# Reading a nanobody interface with a HigB toxin

The target is a type II toxin-antitoxin HigB family toxin from Chitinophagaceae, possibly one domain of it.

Target sequence: MRLLARPIVNDFIRKHPPASVPLNDWFRKTEKADWRDFVHVKETFNSCDGIGNDRYVFNIGGNNYCVVAMINFRARFVYIRGVLTHAEYDSMRGKLDSL

Starting nanobody, numbered sequentially along its chain: QVQLVESGGGSVQAGGSLRLSCAASGNTDSILAYGWFRQAPGKEREGVAALNTVLGRTYYADSVKGRFTVSLDNAKNTVYLQMNSLKPEDTALYYCAASTYLIGSSWSSRSSYDYWGQGTQVTVSA

Computed backbone of the complex, before any changes:
């Protein structure tokens, strides 16, 4: 897949240095992946959930971090929309469905 | 396709107050956060305050907590920075910023924001 908006991840790692290893692992696996649909995404990242409007949440470093991304399967694009602590994501979860 | 226009800058004595305004226009429905940044001469642009539109949650730099308040008027697409108890060290060019990203602990990072205003000067004299 092609990854977009990588600078926001680097900014998050600066504020959360322990996220560096698991986020870089997520990057490598995502760049190497050829996801045709959500079933293929779950084969790479079993804990990935859909949140509507072509948006997906990835659990990173166990339950510590989340990546929110838009995926265009036809174009093979993954567009990063946010990197959050799991606590920050949980606070927003109920409102993301209306976005 | 978002435009940001700051206003309300000026000169004030220490201990005074100013309110900055930032009018947003264009595709404002895509905005998930607003931020205020400042840059003093010879310094890097620093985050001052931010508002997450998803939760209505606000964030502040330690140097401005209790003195500055960020707020949003959704009907006018205008974000405000109320600055009270101003100090000479608050002297800077203040920028409004807007983000289409989900913002949390990264609220003070310049890379988290897609759109920027041209800035408004705030000068605080001793």

Every structure and binding outcome here is a computational prediction, not a measurement.

## Mutant 1

Q: In the binder's CDR3, Tyr101 lies against target Ala5, Ile8 and Arg81 and hydrogen-bonds to Tyr79, while Ser105 bonds to target His16 and Glu88. Do Tyr101His and Ser105Asn help or hurt?

A: They hurt predicted binding badly, and the starting design stays. No reliable binding arrangement emerges. The smaller, more polar histidine may cover its patch poorly, but either replacement could be responsible.

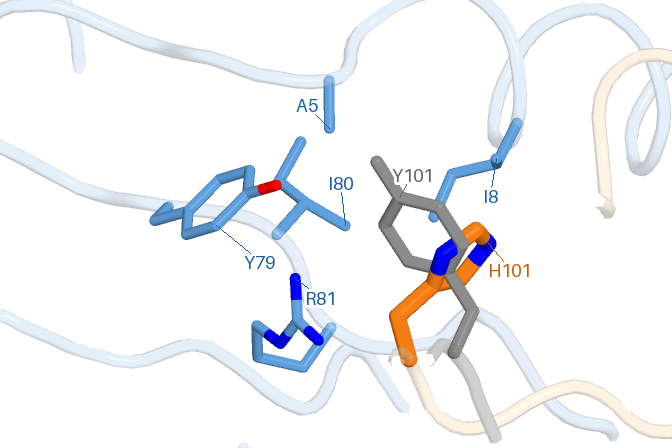
Tyr101His overlaid on the earlier pose near target Ile8, Tyr79 and Arg81, with the old side chain gray, the new one orange and target residues blue. Dashes in these pictures mark polar contacts in a single prediction; only those that persist from model to model count as bonds in the text.

## Mutant 2

Q: The binder's CDR2 Leu55 rests on target Ser91 and Met92, and CDR3 Ser106 grazes target Lys15. Do Leu55Trp and Ser106Asn leave affinity intact?

A: No, predicted affinity drops steeply, so both are discarded. The model cannot place the binder with confidence. Tryptophan may be too bulky against this target helix.

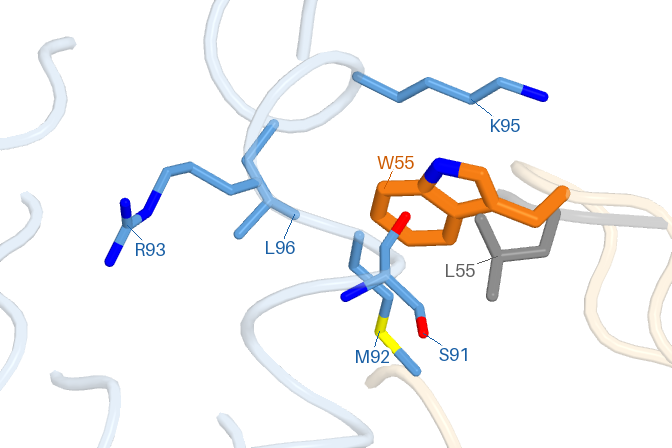
Leu55Trp overlaid on the earlier pose beside target Ser91, Met92 and Lys95.

## Mutant 3

Q: The binder's CDR1 Leu32 skims target Leu99, and Ser106 skims Lys15. Its CDR3 Leu102 sits among target Val68, Leu84 and Leu96, pairing backbones with Arg81. Might Leu32Phe, Leu102Tyr and Ser106Ile together be expected to bind more poorly?

A: No, this mutant should bind better, and it becomes the best design so far. Phe32 covers target Ser98 and Leu99, and Ile106 meets target Asp11 and Phe12. Tyr102 keeps the backbone pairing, contacts target Leu84, Glu88, Met92 and Leu99, and hydrogen-bonds to Glu88. Binder Ser112 gains a bond to target Asp11, while Thr100 loses one to Arg81. Larger side chains probably bury more surface, though their separate contributions are unknown.

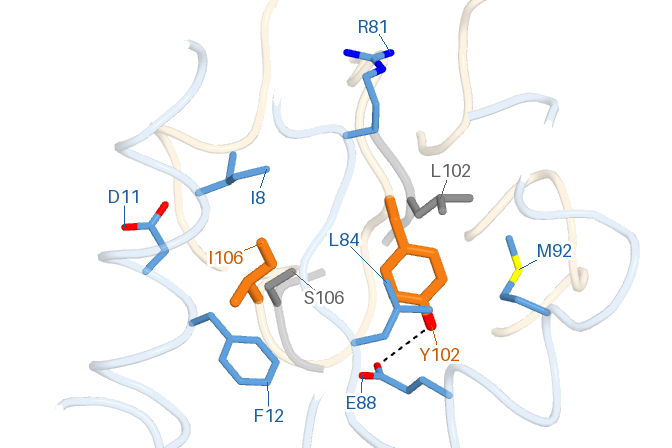
Leu102Tyr and Ser106Ile among target Asp11, Phe12, Arg81, Leu84, Glu88 and Met92.

## Mutant 4

Q: Binder Phe32 now covers target Ser98 and Leu99, and Ile106 meets target Asp11 and Phe12. How do Phe32Leu and Ile106Lys affect affinity?

A: Predicted affinity decreases sharply, and mutant 3 stays. The complex is too uncertain to read. Since the starting design docks with Leu32, suspicion leans toward Lys106, which would put a charge beside the target's nonpolar Phe12.

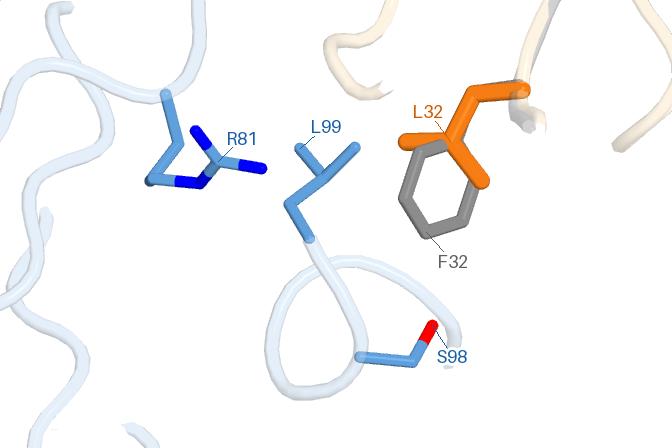
Phe32Leu overlaid on the earlier pose near target Arg81, Ser98 and Leu99.

## Mutant 5

Q: Binder Phe32 touches target Ser98 and Leu99. Tyr101 lies across target Ala5, Ile8, Tyr79 and Arg81, hydrogen-bonding to Tyr79. Are Phe32Ala and Tyr101Gln likely to be harmful?

A: Yes, likely very harmful, and neither is kept. No dependable pose is found. Removing both aromatic rings plausibly sacrifices too much nonpolar contact.

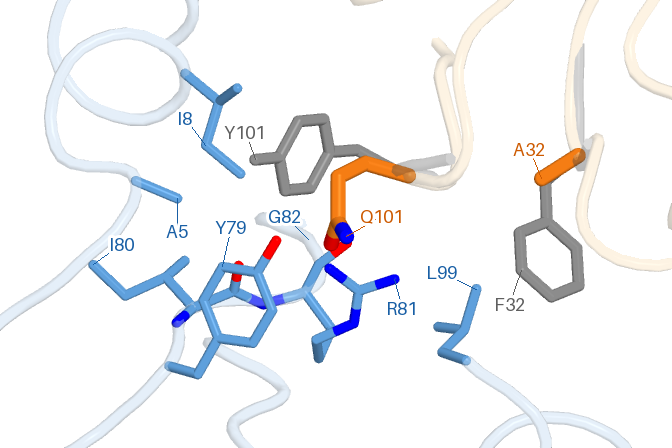
Tyr101Gln and Phe32Ala overlaid on the earlier pose near target Ile8, Tyr79, Arg81 and Leu99.

## Mutant 6

Q: The binder's CDR2 Arg57 hydrogen-bonds to target Ser91, and Tyr101 bonds to target Tyr79 while covering Ala5, Ile8 and Arg81. After Arg57Thr and Tyr101Phe, does binding go down?

A: No, predicted binding goes up instead, making this the best design so far. Thr57 has no lasting target contact, and Phe101 covers the same patch as tyrosine without the hydroxyl. Both hydrogen bonds thus appear dispensable, suggesting that the ring is what counts at 101. The contacts do not explain the gain itself.

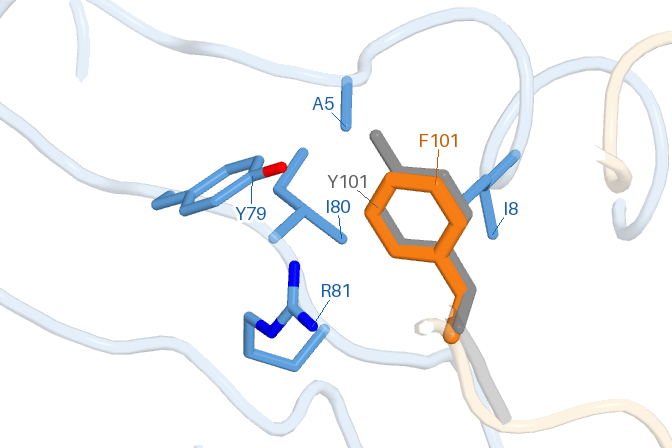
Tyr101Phe against target Ala5, Ile8, Tyr79 and Arg81.

## Mutant 7

Q: In CDR3, binder Ser108 just brushes target Lys15, and Ser112 hydrogen-bonds to target Asp11. Do Ser108Glu and Ser112Ala help or hurt?

A: They help predicted binding, and both join the best design so far. Glu108 lies along target Lys15 and forms a salt bridge with it. Ala112 gives up its bond and only grazes target Ile8. The charge pair is the likeliest benefit, although it is not tested alone.

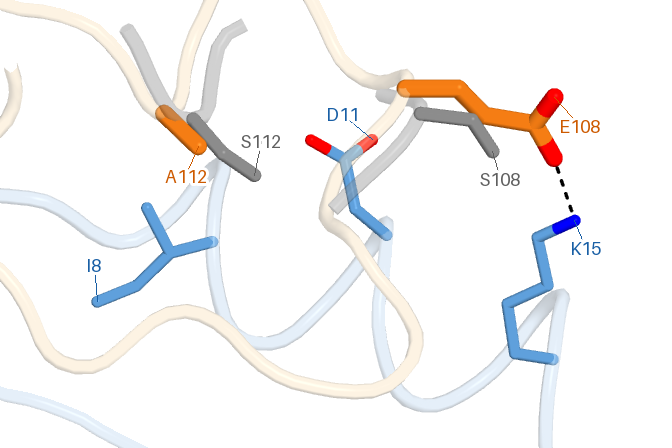
Ser108Glu and Ser112Ala beside target Ile8, Asp11 and Lys15.

## Mutant 8

Q: Binder Tyr102 bonds to target Glu88 amid Leu84, Met92 and Leu99. Ser105 bonds to target His16, and Ile106 touches target Ile8, Asp11 and Phe12. Do Tyr102Met, Ser105Ala and Ile106Leu leave affinity intact?

A: No, predicted affinity falls a long way, and mutant 7 stays. Met102 keeps the backbone pairing and reaches target Val68, Tyr89 and Leu96, but loses Glu88 and Leu99. Ala105 trades target His16 for bonds from its backbone to Lys15 and Glu88. Leu106 misses target Ile8, and Phe32 leaves Ser98. The new contacts apparently cannot make up for the lost hydroxyl bonds and altered fit.

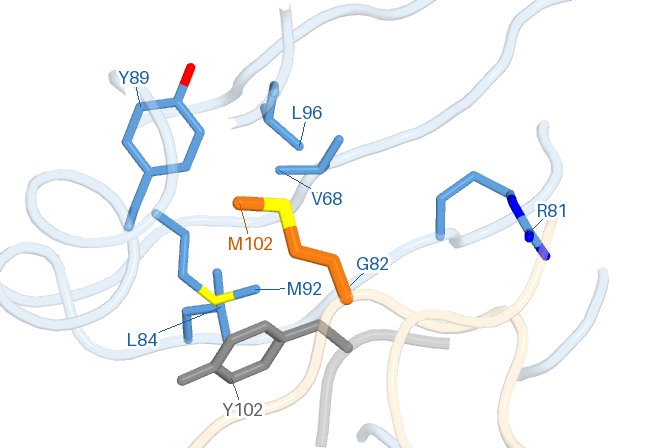
Tyr102Met among target Val68, Leu84, Tyr89, Met92 and Leu96.

## Mutant 9

Q: Binder Phe101 spans target Ala5, Ile8, Tyr79 and Arg81, while Ala112 lightly touches Ile8. Might the mutant with Phe101Ile and Ala112Ser be expected to bind more poorly?

A: Yes, much poorer binding is expected, so it is set aside. Ile101 retains only target Ile8 and Arg81, and Ser112 merely skims Ile8 and Asp11. Binder Thr100 loses a bond to Arg81 that it had regained. Because earlier leading designs carry Ser112, the missing ring is the stronger suspect.

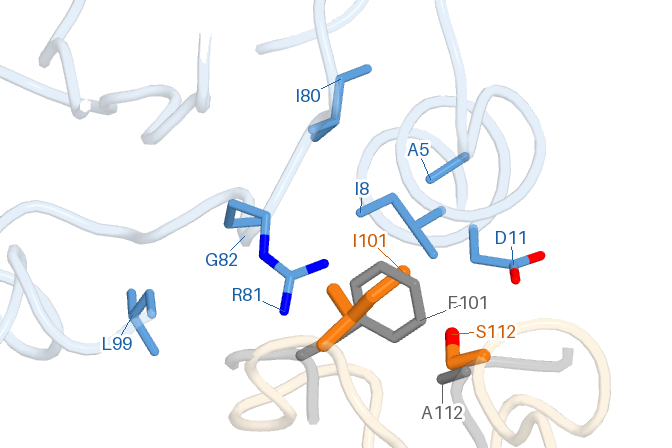
Phe101Ile and Ala112Ser near target Ala5, Ile8, Asp11 and Arg81.

## Mutant 10

Q: Binder Phe32 contacts target Met92, Ser98 and Leu99. Phe101 covers the patch around target Ile8 and Tyr79, and Tyr102 bonds to target Glu88. What do Phe32Ile, Phe101Arg and Tyr102Leu do to affinity?

A: Predicted affinity decreases greatly, and none is kept. Ile32 holds only target Leu99. Arg101 bonds to target Tyr79 and the Ile80 backbone but leaves Ala5 and Arg81, whose positive charge may repel it. Leu102 keeps nonpolar contacts but loses target Glu88. The new hydrogen bonds seem a poor exchange for the rings.

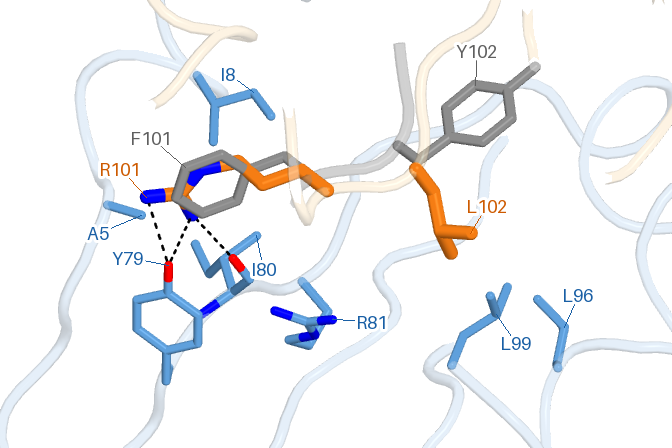
Tyr102Leu and Phe101Arg near target Ile8, Tyr79, Ile80, Arg81 and Leu96.

## Mutant 11

Q: Binder Phe32 nestles against target Met92, Ser98 and Leu99, and Glu108 pairs with target Lys15. Are Phe32Trp and Glu108Val likely to harm binding?

A: Yes, the predicted harm is large, and mutant 7 stays. The binder's placement becomes uncertain. Valine cannot form the salt bridge, and tryptophan may crowd its site.

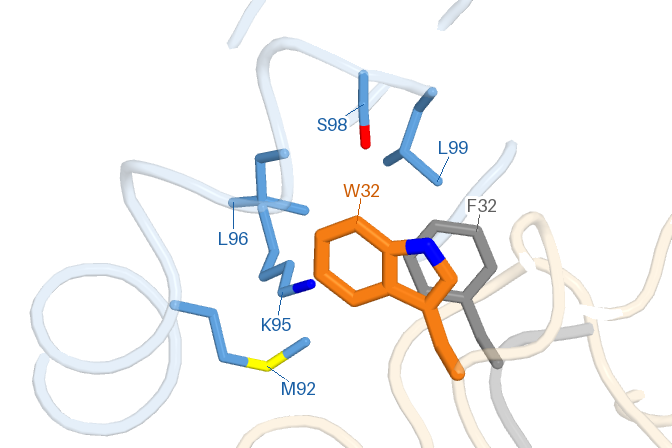
Phe32Trp near target Met92, Lys95, Ser98 and Leu99.

## Mutant 12

Q: Binder Tyr102 bonds to target Glu88, Ile106 touches target Ile8, Asp11 and Phe12, and CDR3 Ser109 bonds to Asp11. After Tyr102Leu, Ile106Pro and Ser109Ile, does binding go down?

A: Yes, predicted binding goes down, and these replacements are dropped. The binder shifts. Pro106 loses steady contact, Ile109 meets target Ile8 and Phe12, and Leu102 loses Glu88 but adds backbone pairing with Val83. Binder Phe32 leaves target Ser98 and Leu99, and Ser105 loses its His16 bond. Proline may reshape the loop, with Ile109 partly filling the vacancy.

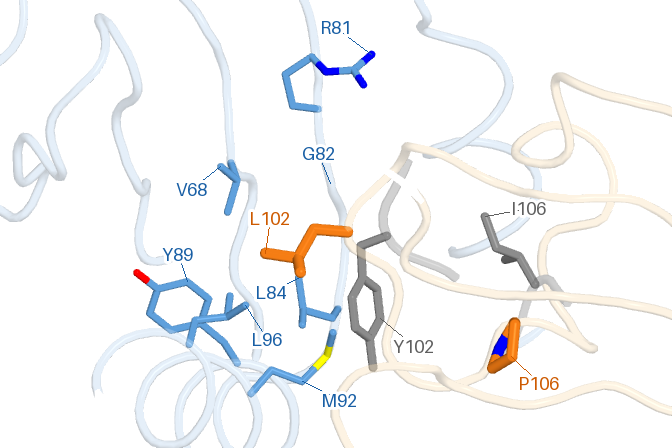
Tyr102Leu and Ile106Pro, with target Arg81, Leu84, Tyr89 and Met92.

## Mutant 13

Q: Binder Phe32 rests on target Met92, Ser98 and Leu99, and Phe101 on target Ala5, Ile8, Tyr79 and Arg81. Do Phe32Leu and Phe101Leu help or hurt?

A: They hurt predicted binding severely and are not kept. Leu32 makes no stable contact, and Leu101 reaches only target Ile8 and Arg81. Binder Tyr102 also loses target Glu88 and Leu99. Hydrophobicity alone seems insufficient, perhaps because the broad rings also help seat their neighbors.

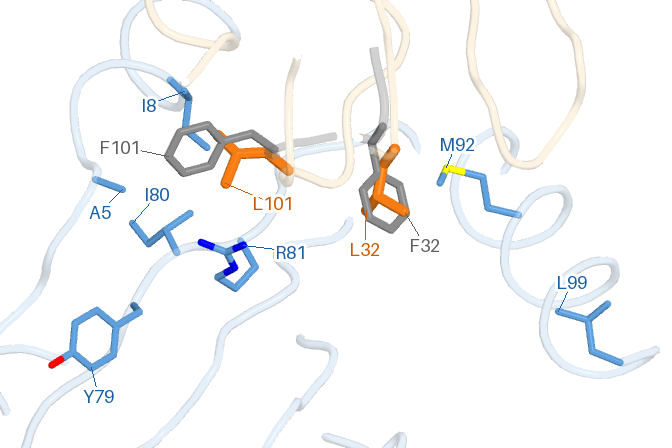
Phe101Leu and Phe32Leu near target Ile8, Tyr79, Arg81, Met92 and Leu99.

## Mutant 14

Q: Binder Phe32 and Leu55 both touch target Met92, while Ile106 lies against target Ile8, Asp11 and Phe12. Do Phe32Tyr, Leu55Thr and Ile106Lys leave affinity intact?

A: No, predicted affinity drops heavily, and mutant 7 stays. No trustworthy complex emerges. Each replacement adds polarity at a largely nonpolar contact. Lys106 again accompanies a loss, though again not alone.

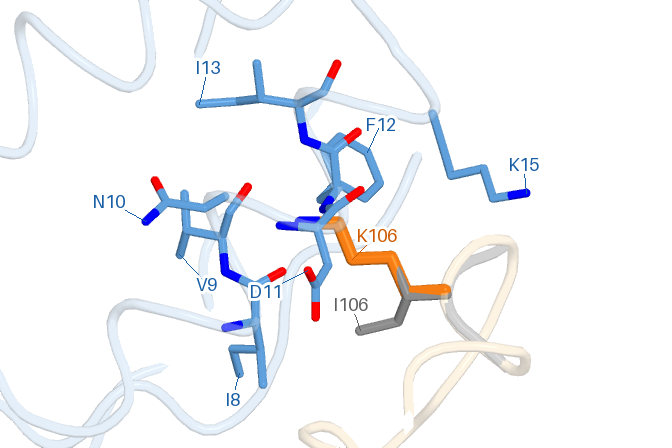
Ile106Lys overlaid on the earlier pose near target Ile8, Asp11, Phe12 and Lys15.

## Mutant 15

Q: Binder Leu55 leans on target Ser91 and Met92, and Glu108 forms a salt bridge with target Lys15. Might the mutant with Leu55Gly and Glu108Leu be expected to bind more poorly?

A: Yes, far poorer binding is expected, so neither is kept. Both new residues lack steady target contact, although Tyr102 gains backbone pairing with target Val83. Losing a nonpolar contact and a charge pair together probably explains the decline.

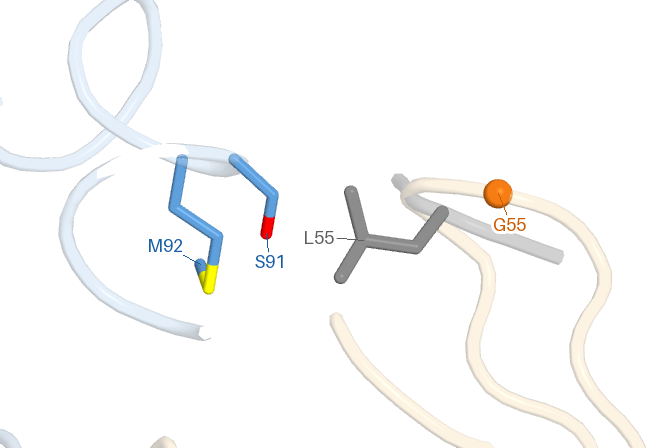
Leu55Gly beside target Ser91 and Met92.

## Mutant 16

Q: Binder Leu55 touches target Ser91 and Met92. Tyr102 bonds to target Glu88 beside Leu84 and Met92, and CDR3 Gly104 skims Glu88. How do Leu55Phe, Tyr102Arg and Gly104Tyr affect affinity?

A: Predicted affinity decreases drastically, and all are discarded. The model settles on no convincing arrangement. Arginine would bring charge into a mostly nonpolar pocket, and the added rings may not fit.

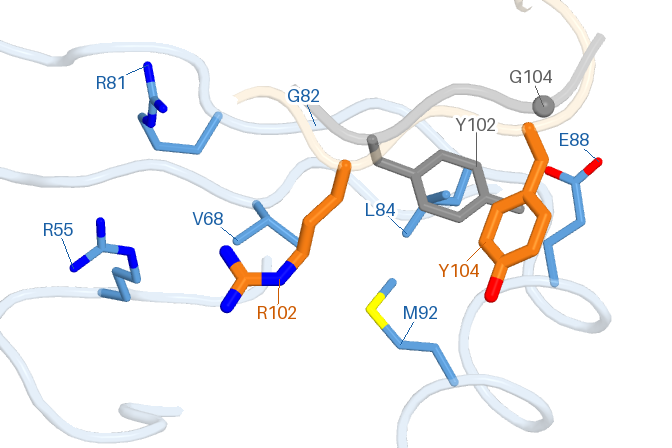
Tyr102Arg and Gly104Tyr overlaid on the earlier pose near target Arg81, Leu84, Glu88 and Met92.

## Mutant 17

Q: Binder Tyr102 contacts target Leu84, Glu88, Met92 and Leu99, and Ile106 contacts target Ile8, Asp11 and Phe12. Are Tyr102Gln and Ile106Val likely to be harmful?

A: Yes, likely very harmful, so mutant 7 stays. The binding geometry is unresolved. Glutamine can hydrogen-bond but lacks tyrosine's ring, and valine is shorter than isoleucine, so both sites may be underfilled.

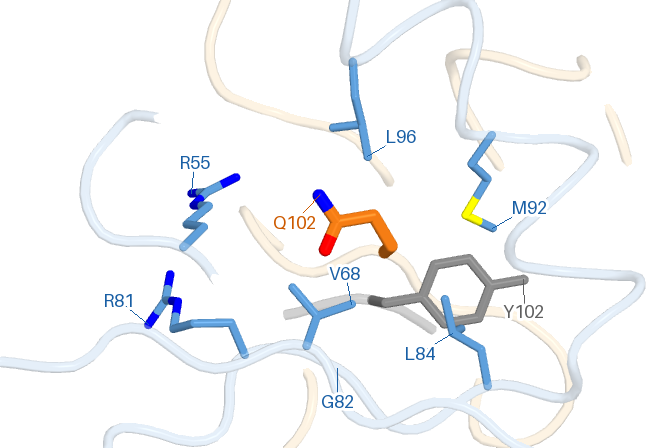
Tyr102Gln overlaid on the earlier pose near target Val68, Arg81, Leu84 and Met92.

## What the predictions favor

The best design overall is mutant 7, which carries Leu32Phe, Arg57Thr, Tyr101Phe, Leu102Tyr, Ser106Ile, Ser108Glu and Ser112Ala. It is predicted to bind far better than the start, with a confidently modelled interface.

Final sequence: QVQLVESGGGSVQAGGSLRLSCAASGNTDSIFAYGWFRQAPGKEREGVAALNTVLGTTYYADSVKGRFTVSLDNAKNTVYLQMNSLKPEDTALYYCAASTFYIGSIWESRSAYDYWGQGTQVTVSA

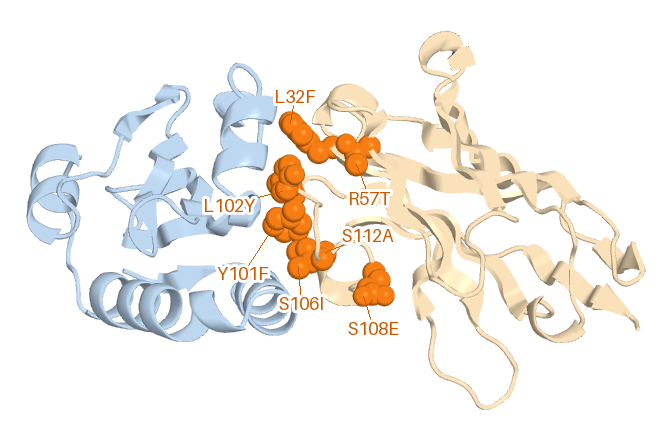
The final complex, with the target pale blue, the binder pale orange and side chains that differ from the start as orange spheres.

The predictions favor an aromatic core. Binder Phe101 spans target Ala5, Ile8, Tyr79 and Arg81. Tyr102 pairs backbones with the target strand at Arg81 and combines nonpolar contact with a bond to Glu88. Phe32 covers target Met92, Ser98 and Leu99, while Val54 and Leu55 add aliphatic contact around Met92.

Along the target's first helix, they favor isoleucine at binder 106 against Ile8 and Phe12, and glutamate at 108 opposite Lys15. Small hydroxyl side chains complete the interface: binder Ser105 bonds to target His16, Ser109 and Ser111 to Asp11, and Thr100 to Arg81.

They disfavor losing the rings at binder 32, 101 or 102, placing positive charge at 101, 102 or 106, removing the acid at 108, and making position 55 much larger or smaller. Because every mutant combines replacements, these preferences are inferred from patterns and are not established for any single residue.